Nanobody variants against a DUF3006 domain-containing protein from Clostridium

The surface this nanobody covers on its target, a DUF3006 domain-containing protein from Clostridium, has two parts. One is a patch of strands and loops rich in acidic side chains. The other is a helical stretch bearing isoleucine, leucine and methionine, followed by a tryptophan.

The target sequence, which may be one domain of the protein: MSLKISHTNIRSKEYKMKKIIVDRIEGHFIVCEDEKENILELKKDDVIGDVKEGDVLVKGKDGKFCLDKALTEKRKKEIEDLMKGMWE

The starting nanobody: QVQLQESGGGLVQAGGSLRLSCTTSGFKNSRLILSWFRQAPGEEREFVGAIAGAFGILDYADSVKGRFTISRDNAKNTFYLQMNSLKTEDTAVYYCAALGLPLDLADESYDYWGQGTQVTVSS

Computed backbone of the complex, before any changes:
Amino acid sequence: MSLKISHTNIRSKEYKMKKIIVDRIEGHFIVCEDEKENILELKKDDVIGDVKEGDVLVKGKDGKFCLDKALTEKRKKEIEDLMKGMWE
Amino acid sequence: QVQLQESGGGLVQAGGSLRLSCTTSGFKNSRLILSWFRQAPGEEREFVGAIAGAFGILDYADSVKGRFTISRDNAKNTFYLQMNSLKTEDTAVYYCAALGLPLDLADESYDYWGQGTQVTVSS
Repeated sequence: MSLKISHTNIRSKEYKMKKIIVDRIEGHFIVCEDEKENILELKKDDVIGDVKEGDVLVKGKDGKFCLDKALTEKRKKEIEDLMKGMWE
Repeated sequence: QVQLQESGGGLVQAGGSLRLSCTTSGFKNSRLILSWFRQAPGEEREFVGAIAGAFGILDYADSVKGRFTISRDNAKNTFYLQMNSLKTEDTAVYYCAALGLPLDLADESYDYWGQGTQVTVSS
């Protein structure tokens, strides 16, 4: 299954790019989830480089998904902060 | 909808070990923080430990650090609480719980609870 990204006339290119999160690696597939909780199964060829569970990917200029390190670290920190608050 | 079911509770002697299991349905690895809580009679519910599905982040209450270990098996949609060096103070009903993580973390989070499993540690 492939993800389509709309390129309409708006203020920022980043505004249009969809982000997905790696849920798990299953054999030949990288199983991801989009903003609406839909499951997407990507092939290794759809992704640049090695990715891990929890990584945030965005679609790059060549149509392949790439790790977005800034978004990934932001989400990791937000999850860490939530975990510290769960038992208070 | 996420559903949780605990198993593995029972009677064990102090110093012994026990492994609890929590089977999840509707599990998505990137969307859940999975937790163990416990409650002894007449006491408030107490946090035991948690694992974030994403990144494998672990946290434990001080009272169990070094004795209890949380792990998961994504193929079985199950996470575990391995309890070693058990003390009578560990006697409680143990609950697994899940906190849903929306992709946009500004949205309201939600939680789900299992029904609990009794652990009794005898001296």

Numbering runs sequentially along each chain, not by an antibody scheme. At the start, the binder's first loop, CDR1, meets target Asp23, Glu33 and Glu37. CDR2 and CDR3 cover the helix around target Ile79 and Met83, and the framework reaches target Trp87. Every structure and outcome here comes from computational prediction, and none is measured in an experiment. Each variant is made from the running best and compared with it.

1. What does Asn29Pro + Asp59Trp, in CDR1 and CDR2, do to the starting design? Predicted binding is about unchanged, and the start remains the running best. Proline gives up the hydrogen bonds that Asn29 makes with target Asp23 and Glu53, while the new tryptophan lies against target Trp87, as the aspartate does. Both substitutions could be neutral, or their effects could cancel.

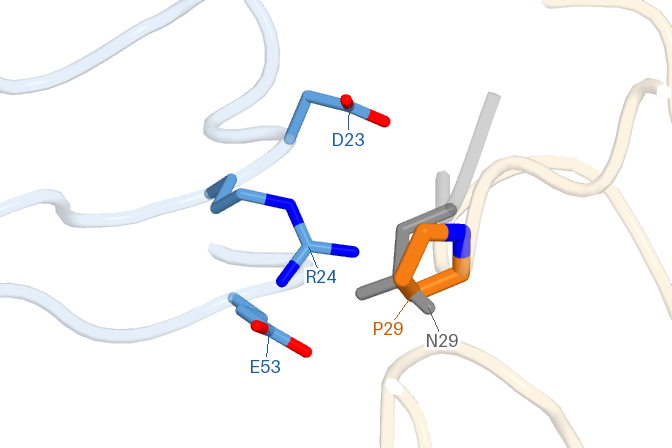
Asn29Pro, with the old side chain in gray, the new one in orange, and target Asp23, Arg24 and Glu53 in blue. Each close-up shows one of several predicted models, with close polar atoms joined by dashes; the text goes by what most predictions agree on, which may be fewer bonds.

2. How does Ala52Ser + Phe55Gly fare in CDR2? The pair is predicted to weaken binding. In the running best, Ala52 rests on target Met83, and Phe55 fits against target Gly54, Thr72, Lys76 and Ile79. Glycine removes that whole ring, a plausible cost, but the variant cannot be placed reliably on the target, so its contacts are unknown.

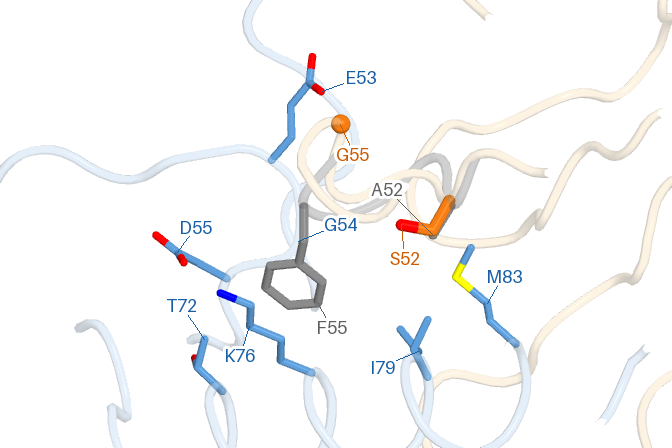
Ala52Ser + Phe55Gly laid onto the earlier design's pose, with target residues including Gly54, Lys76, Ile79 and Met83.

3. Does Ala54Ser in CDR2 make a difference? Predicted binding stays about the same. Alanine and serine both only graze target Gly54, so the added hydroxyl finds no evident use. Binder Asn29 loses part of its contact with target Asp23, without apparent cost.

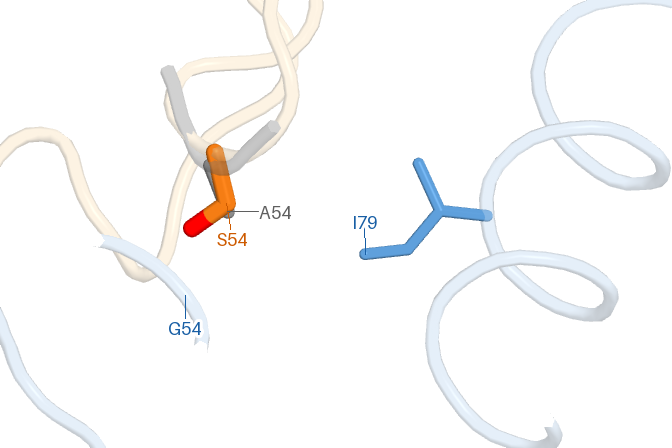
Ala54Ser beside target Gly54 and Ile79.

4. What happens with Ala52Ser alone? Predicted binding is stronger, and this variant becomes the running best. The serine only brushes target Ile79 and Met83, but its neighbors gain. Binder Phe55 adds a backbone-to-backbone hydrogen bond with target Glu53 and contact with target Arg75, and binder Ile57 reaches target Ile79. A better-seated CDR2 may outweigh what is lost: binder Arg72's salt bridge to target Glu53 and binder Leu103's contacts with target Ile21 and Arg75. The result also points to Phe55Gly as the liability in variant 2.

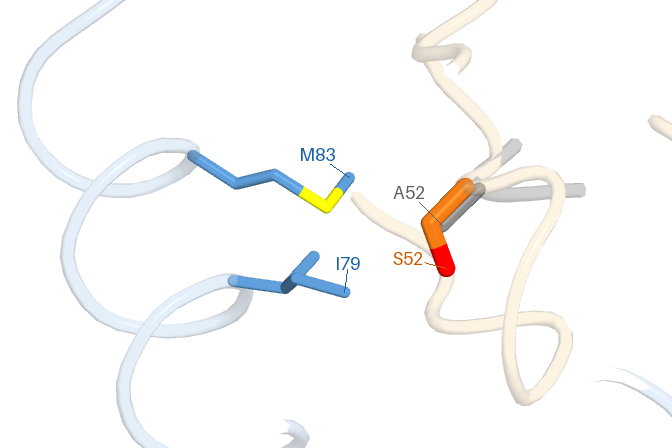
Ala52Ser near target Ile79 and Met83.

5. With Ser52 carried forward, what comes of Phe55Tyr? The substitution is computed to be unfavorable. Tyrosine makes a hydrogen bond to the backbone of target Gly54, but loses the bond to target Glu53 and the contacts with target Thr72 and Arg75. The binder also shifts, and its Leu101 leaves target Leu82. In this setting, accommodating the hydroxyl seems to cost more than the new bond returns.

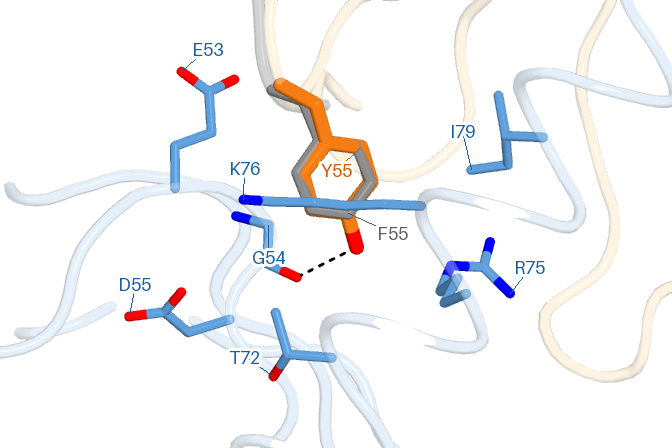
Phe55Tyr among target residues including Glu53, Gly54, Thr72, Arg75 and Ile79.

6. What is the effect of Lys28Tyr + Ala50Trp, in CDR1 and CDR2? Predicted binding is reduced. Trp50 spreads over target Met83, Met86 and Trp87, where alanine hardly reaches the surface. Tyr28 lies against target Asp23, Glu33 and Ile39, but lacks lysine's salt bridge to Glu33 and its hydrogen bond to the backbone of target Glu37. Losing a positive charge beside this acidic patch may be the cost, although the bulky tryptophan could also contribute.

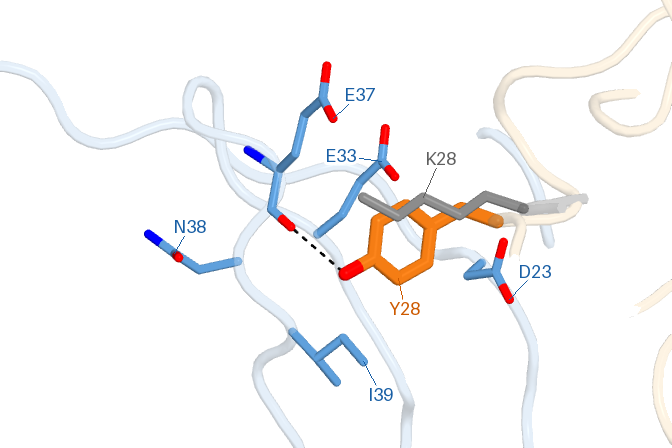
Lys28Tyr with target Asp23, Glu33, Glu37, Asn38 and Ile39.

7. How does Lys28His + Phe55Leu compare? Its predicted binding is weaker. His28 offers target Glu33 a hydrogen bond in place of the salt bridge. Leu55 still meets target Gly54 and Lys76, but no longer Glu53, Thr72, Arg75 or Ile79. A mostly neutral histidine and a smaller hydrophobic side chain each give something up, and their shares cannot be separated.

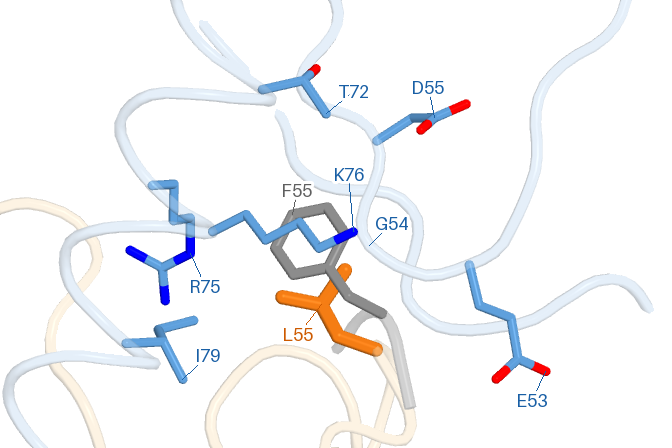
Phe55Leu with target residues including Gly54, Thr72, Lys76 and Ile79.

8. What does Leu103Phe do in CDR3? It leaves predicted binding essentially unchanged and is not kept. Leucine has no persistent partner in the running best, whereas phenylalanine touches target Lys19, Ile21, Glu33, Asp34 and Glu35, and its backbone bonds to target Arg75. Most of these neighbors are charged, which may be why a larger nonpolar ring earns so little.

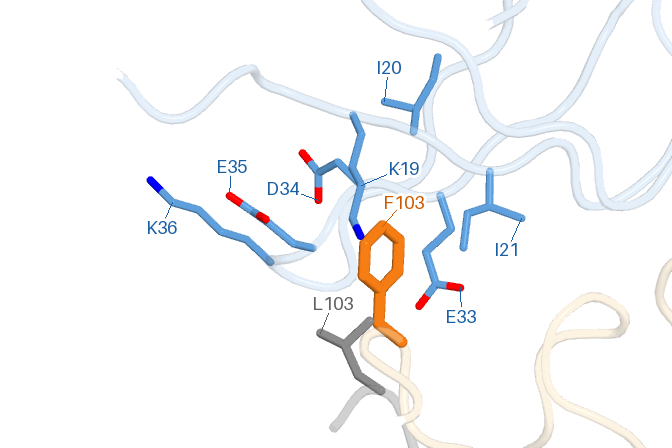
Leu103Phe beside target residues including Lys19, Ile21, Glu33 and Glu35.

9. What follows from Ser30His + Ala54Val, in CDR1 and CDR2? Predicted binding is improved, and both substitutions join Ser52 in the running best. His30 keeps serine's hydrogen bonds to target Asp23, Glu33 and Arg75 and its contact with Ile21, while adding packing against Asp23 and Glu33. Val54 settles onto target Glu53 and Gly54, which alanine only skims. Binder Ile57 gains target Lys76, though binder Lys28 and Phe55 each lose a hydrogen bond. Both larger side chains appear to fill spare room, and neither can be credited alone.

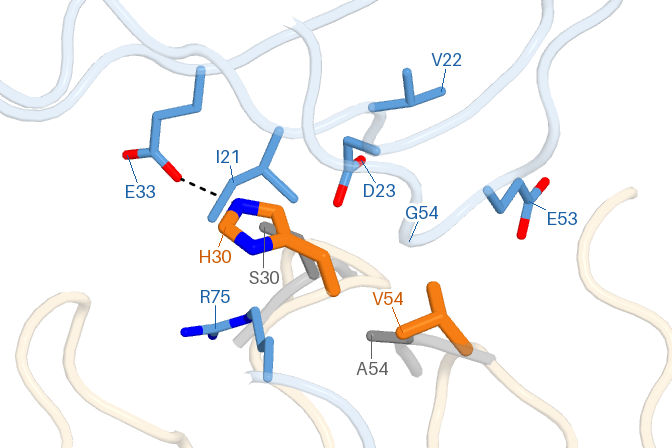
Ser30His + Ala54Val with target residues including Ile21, Asp23, Glu33, Glu53 and Gly54.

10. How does this design respond to Asn29Ser in CDR1? The substitution is predicted to weaken binding. Asn29 lies against target Asp23 and holds it with two hydrogen bonds, one from its own backbone and one to the target's. Serine makes only glancing contact there, and may be too short to maintain the arrangement.

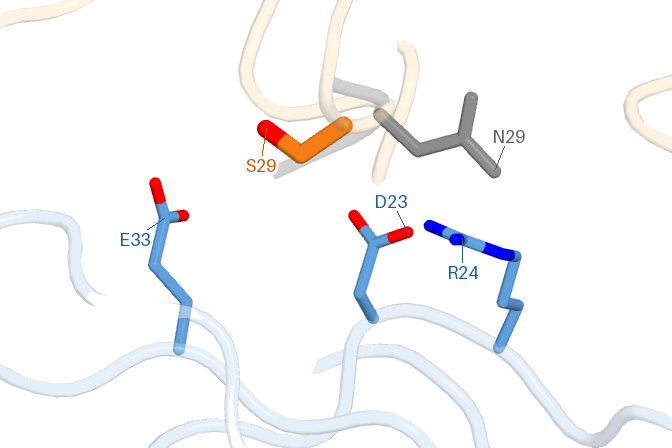
Asn29Ser near target Asp23, Arg24 and Glu33, with the old binder laid onto the new pose.

11. What about His30Gln + Ser52Phe? Predicted binding is much weaker. Gln30 stays on target Asp23 and reaches Arg24, but loses histidine's contacts with target Ile21, Glu33 and Arg75. Phe52 presses against target Ile79 and Met83. Meanwhile, binder Lys28 loses its salt bridge, and binder Arg31 comes near the similarly charged target Arg75. Disruption of CDR1's polar network is a likely explanation, and either substitution could set it off.

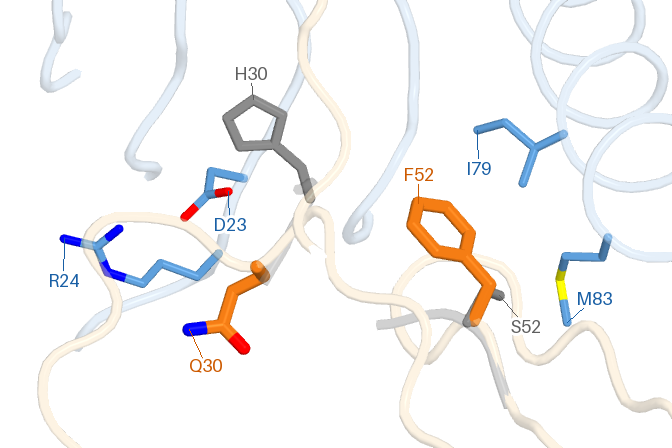
His30Gln + Ser52Phe with target Asp23, Arg24, Ile79 and Met83, the old binder laid onto the new pose.

12. Does Ile51Tyr in CDR2 change anything? It is computed to be strongly unfavorable. Both residues scarcely reach target Met83, so direct contacts do not explain the result. Elsewhere, binder His30, Phe55 and Ile57 lose contacts with target Arg75, Thr72 and Ile79, respectively. This suggests that Ile51 helps support the binding loops in a way tyrosine cannot.

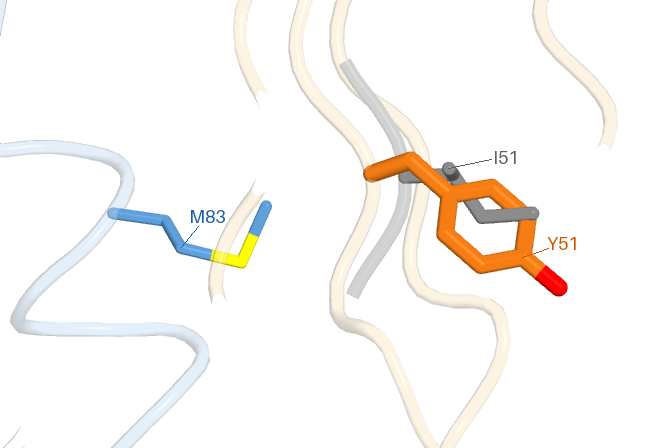
Ile51Tyr near target Met83.

13. Where does Asn29His + Phe55Tyr leave the design? Predicted binding is about level with the running best, which stays as it is. His29 retains a backbone hydrogen bond to target Asp23 and leans on target Arg24. Tyr55 again bonds to the backbone of target Gly54, this time exchanging target Thr72 for Arg75. The penalty seen in variant 5 may depend on the surrounding residues, or His29 may offset it.

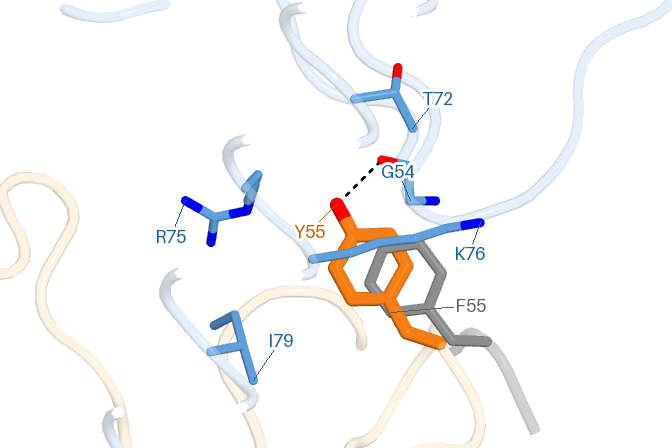
Phe55Tyr with target Gly54, Thr72, Arg75, Lys76 and Ile79.

14. What results from Leu103Ile in CDR3? There is no clear change in predicted binding. The side chain trades contact with target Glu35 for contact with target Glu37. Either way a nonpolar group rests against an acidic residue, which probably contributes little.

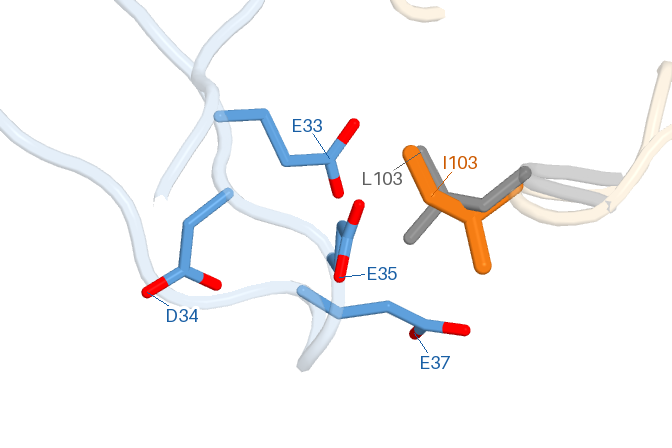
Leu103Ile beside target Glu33, Asp34, Glu35 and Glu37.

15. How does Asn29Gly fare in CDR1? Predicted binding is greatly reduced. Glycine loses asparagine's hold on target Asp23 and finds no lasting contact of its own. Binder His30 also loses target Ile21 and its backbone bond to Asp23, despite gaining another hydrogen bond to that aspartate. Added loop flexibility may matter alongside the lost bonds, since rigid proline gives them up in variant 1 without a net penalty, albeit in an earlier design and with a second substitution.

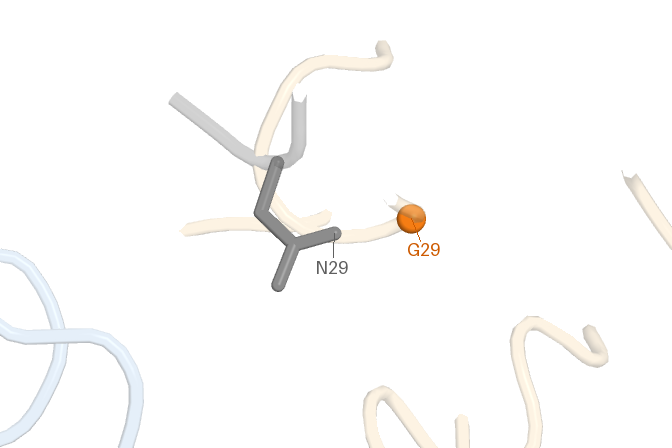
Asn29Gly, with the old binder laid onto the new pose and no target residue close enough to be drawn.

16. What does Phe55Trp do in CDR2? Predicted binding is effectively unchanged. Tryptophan keeps the contacts with target Gly54, Lys76 and Ile79 and swaps Thr72 for Arg75, while binder Ile57 slips off target Ile79. The site appears to accept a larger aromatic ring without rewarding it.

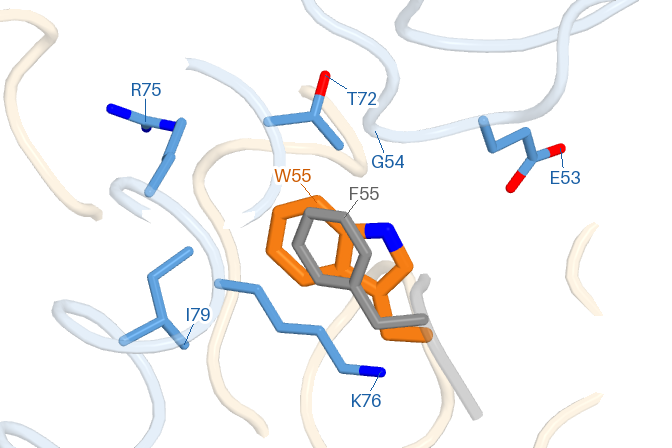
Phe55Trp among target Glu53, Gly54, Thr72, Arg75, Lys76 and Ile79.

17. And Leu105His in CDR3? Predicted binding holds about steady. Histidine gives up leucine's contact with target Glu78 and finds no stable replacement. Other contacts rearrange: binder Asp59 gains target Trp87, binder Leu103 moves from target Glu35 to Leu82, and binder Ile33 loses target Met86. These changes may roughly balance.

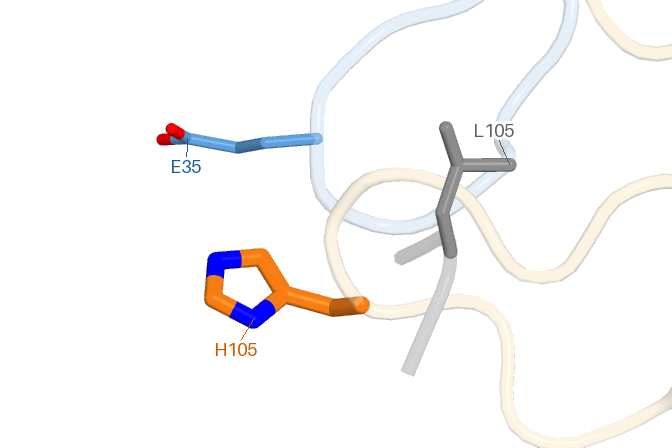
Leu105His near target Glu35, with the old binder laid onto the new pose.

18. What is the outcome of Arg31Tyr + Leu103Ser, in CDR1 and CDR3? Together they are predicted to weaken binding. Arg31 forms salt bridges with target Glu33 and Glu37, whereas tyrosine offers only a hydrogen bond and packing with Glu33. Ser103 loses touch with target Glu35. Since position 103 tolerates other substitutions, the lost charge is the likelier cause, though no variant isolates it.

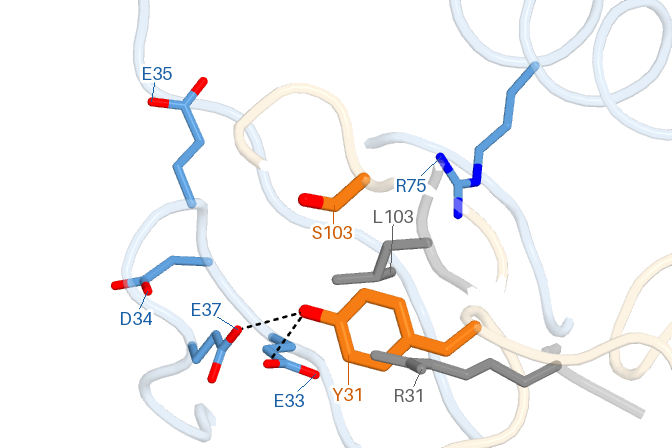
Arg31Tyr + Leu103Ser with target Glu33, Asp34, Glu35, Glu37 and Arg75.

19. What happens with Phe55Arg in CDR2? Predicted binding is weaker. Arginine gains a salt bridge with target Asp55, but sits near the positive charge of target Lys52 and abandons the ring's contacts with target Thr72, Lys76 and Ile79. The new ion pair apparently does not make up for the repulsion and the lost packing on the helix.

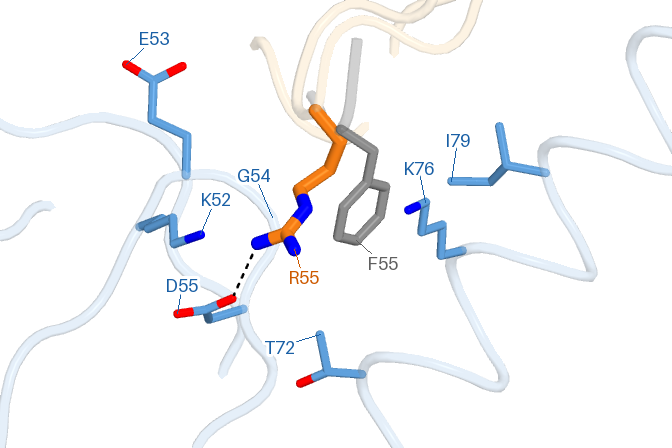
Phe55Arg with target residues including Lys52, Asp55, Lys76 and Ile79.

The best design overall is variant 9, which carries Ser30His + Ala52Ser + Ala54Val. Its predicted binding is much stronger than that of the start, and its interface is modelled with moderate confidence.

Its sequence: QVQLQESGGGLVQAGGSLRLSCTTSGFKNHRLILSWFRQAPGEEREFVGAISGVFGILDYADSVKGRFTISRDNAKNTFYLQMNSLKTEDTAVYYCAALGLPLDLADESYDYWGQGTQVTVSS

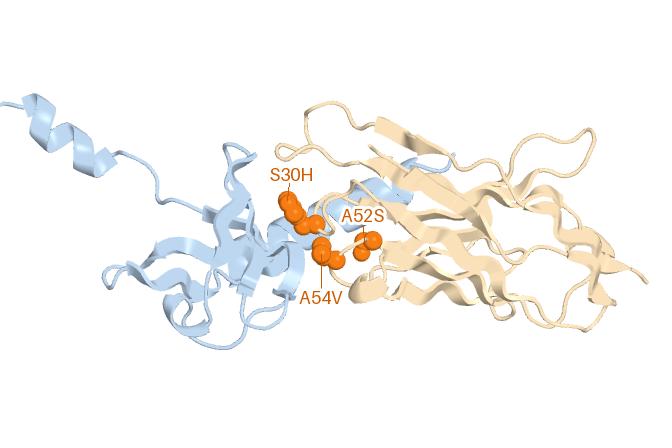
The whole final complex, with the target in pale blue, the binder in pale orange and the side chains that differ from the start as orange spheres.

On the target's acidic patch, the predictions favor positive charge and hydrogen bonding from CDR1. Binder Lys28 pairs with target Glu33, and binder Arg31 with target Glu33 and Glu37, while binder Asn29 and His30 hold target Asp23. Every variant that replaces Lys28 or Arg31 has weaker predicted binding, though each also carries a second substitution.

Along the helix, they favor an aromatic ring at binder position 55, either phenylalanine or tryptophan, with tyrosine less dependable. Serine is preferred to alanine at 52, and valine at 54 is favorable in combination with His30. Binder Ile33, Ile57, Leu99 and Leu101 cover the target's nonpolar Ile79, Leu82, Met83 and Met86, and binder Phe37 and Phe47 meet target Trp87, although no variant tests these positions.

The predictions argue against glycine or serine at binder position 29, tyrosine at 51, and arginine or, probably, small side chains at 55. Positions 103 and 105 look more permissive, and extra contacts from 103 bring no predicted gain. What they favor overall is a closer fit that preserves both CDR1's polar network and CDR2's packing on the helix.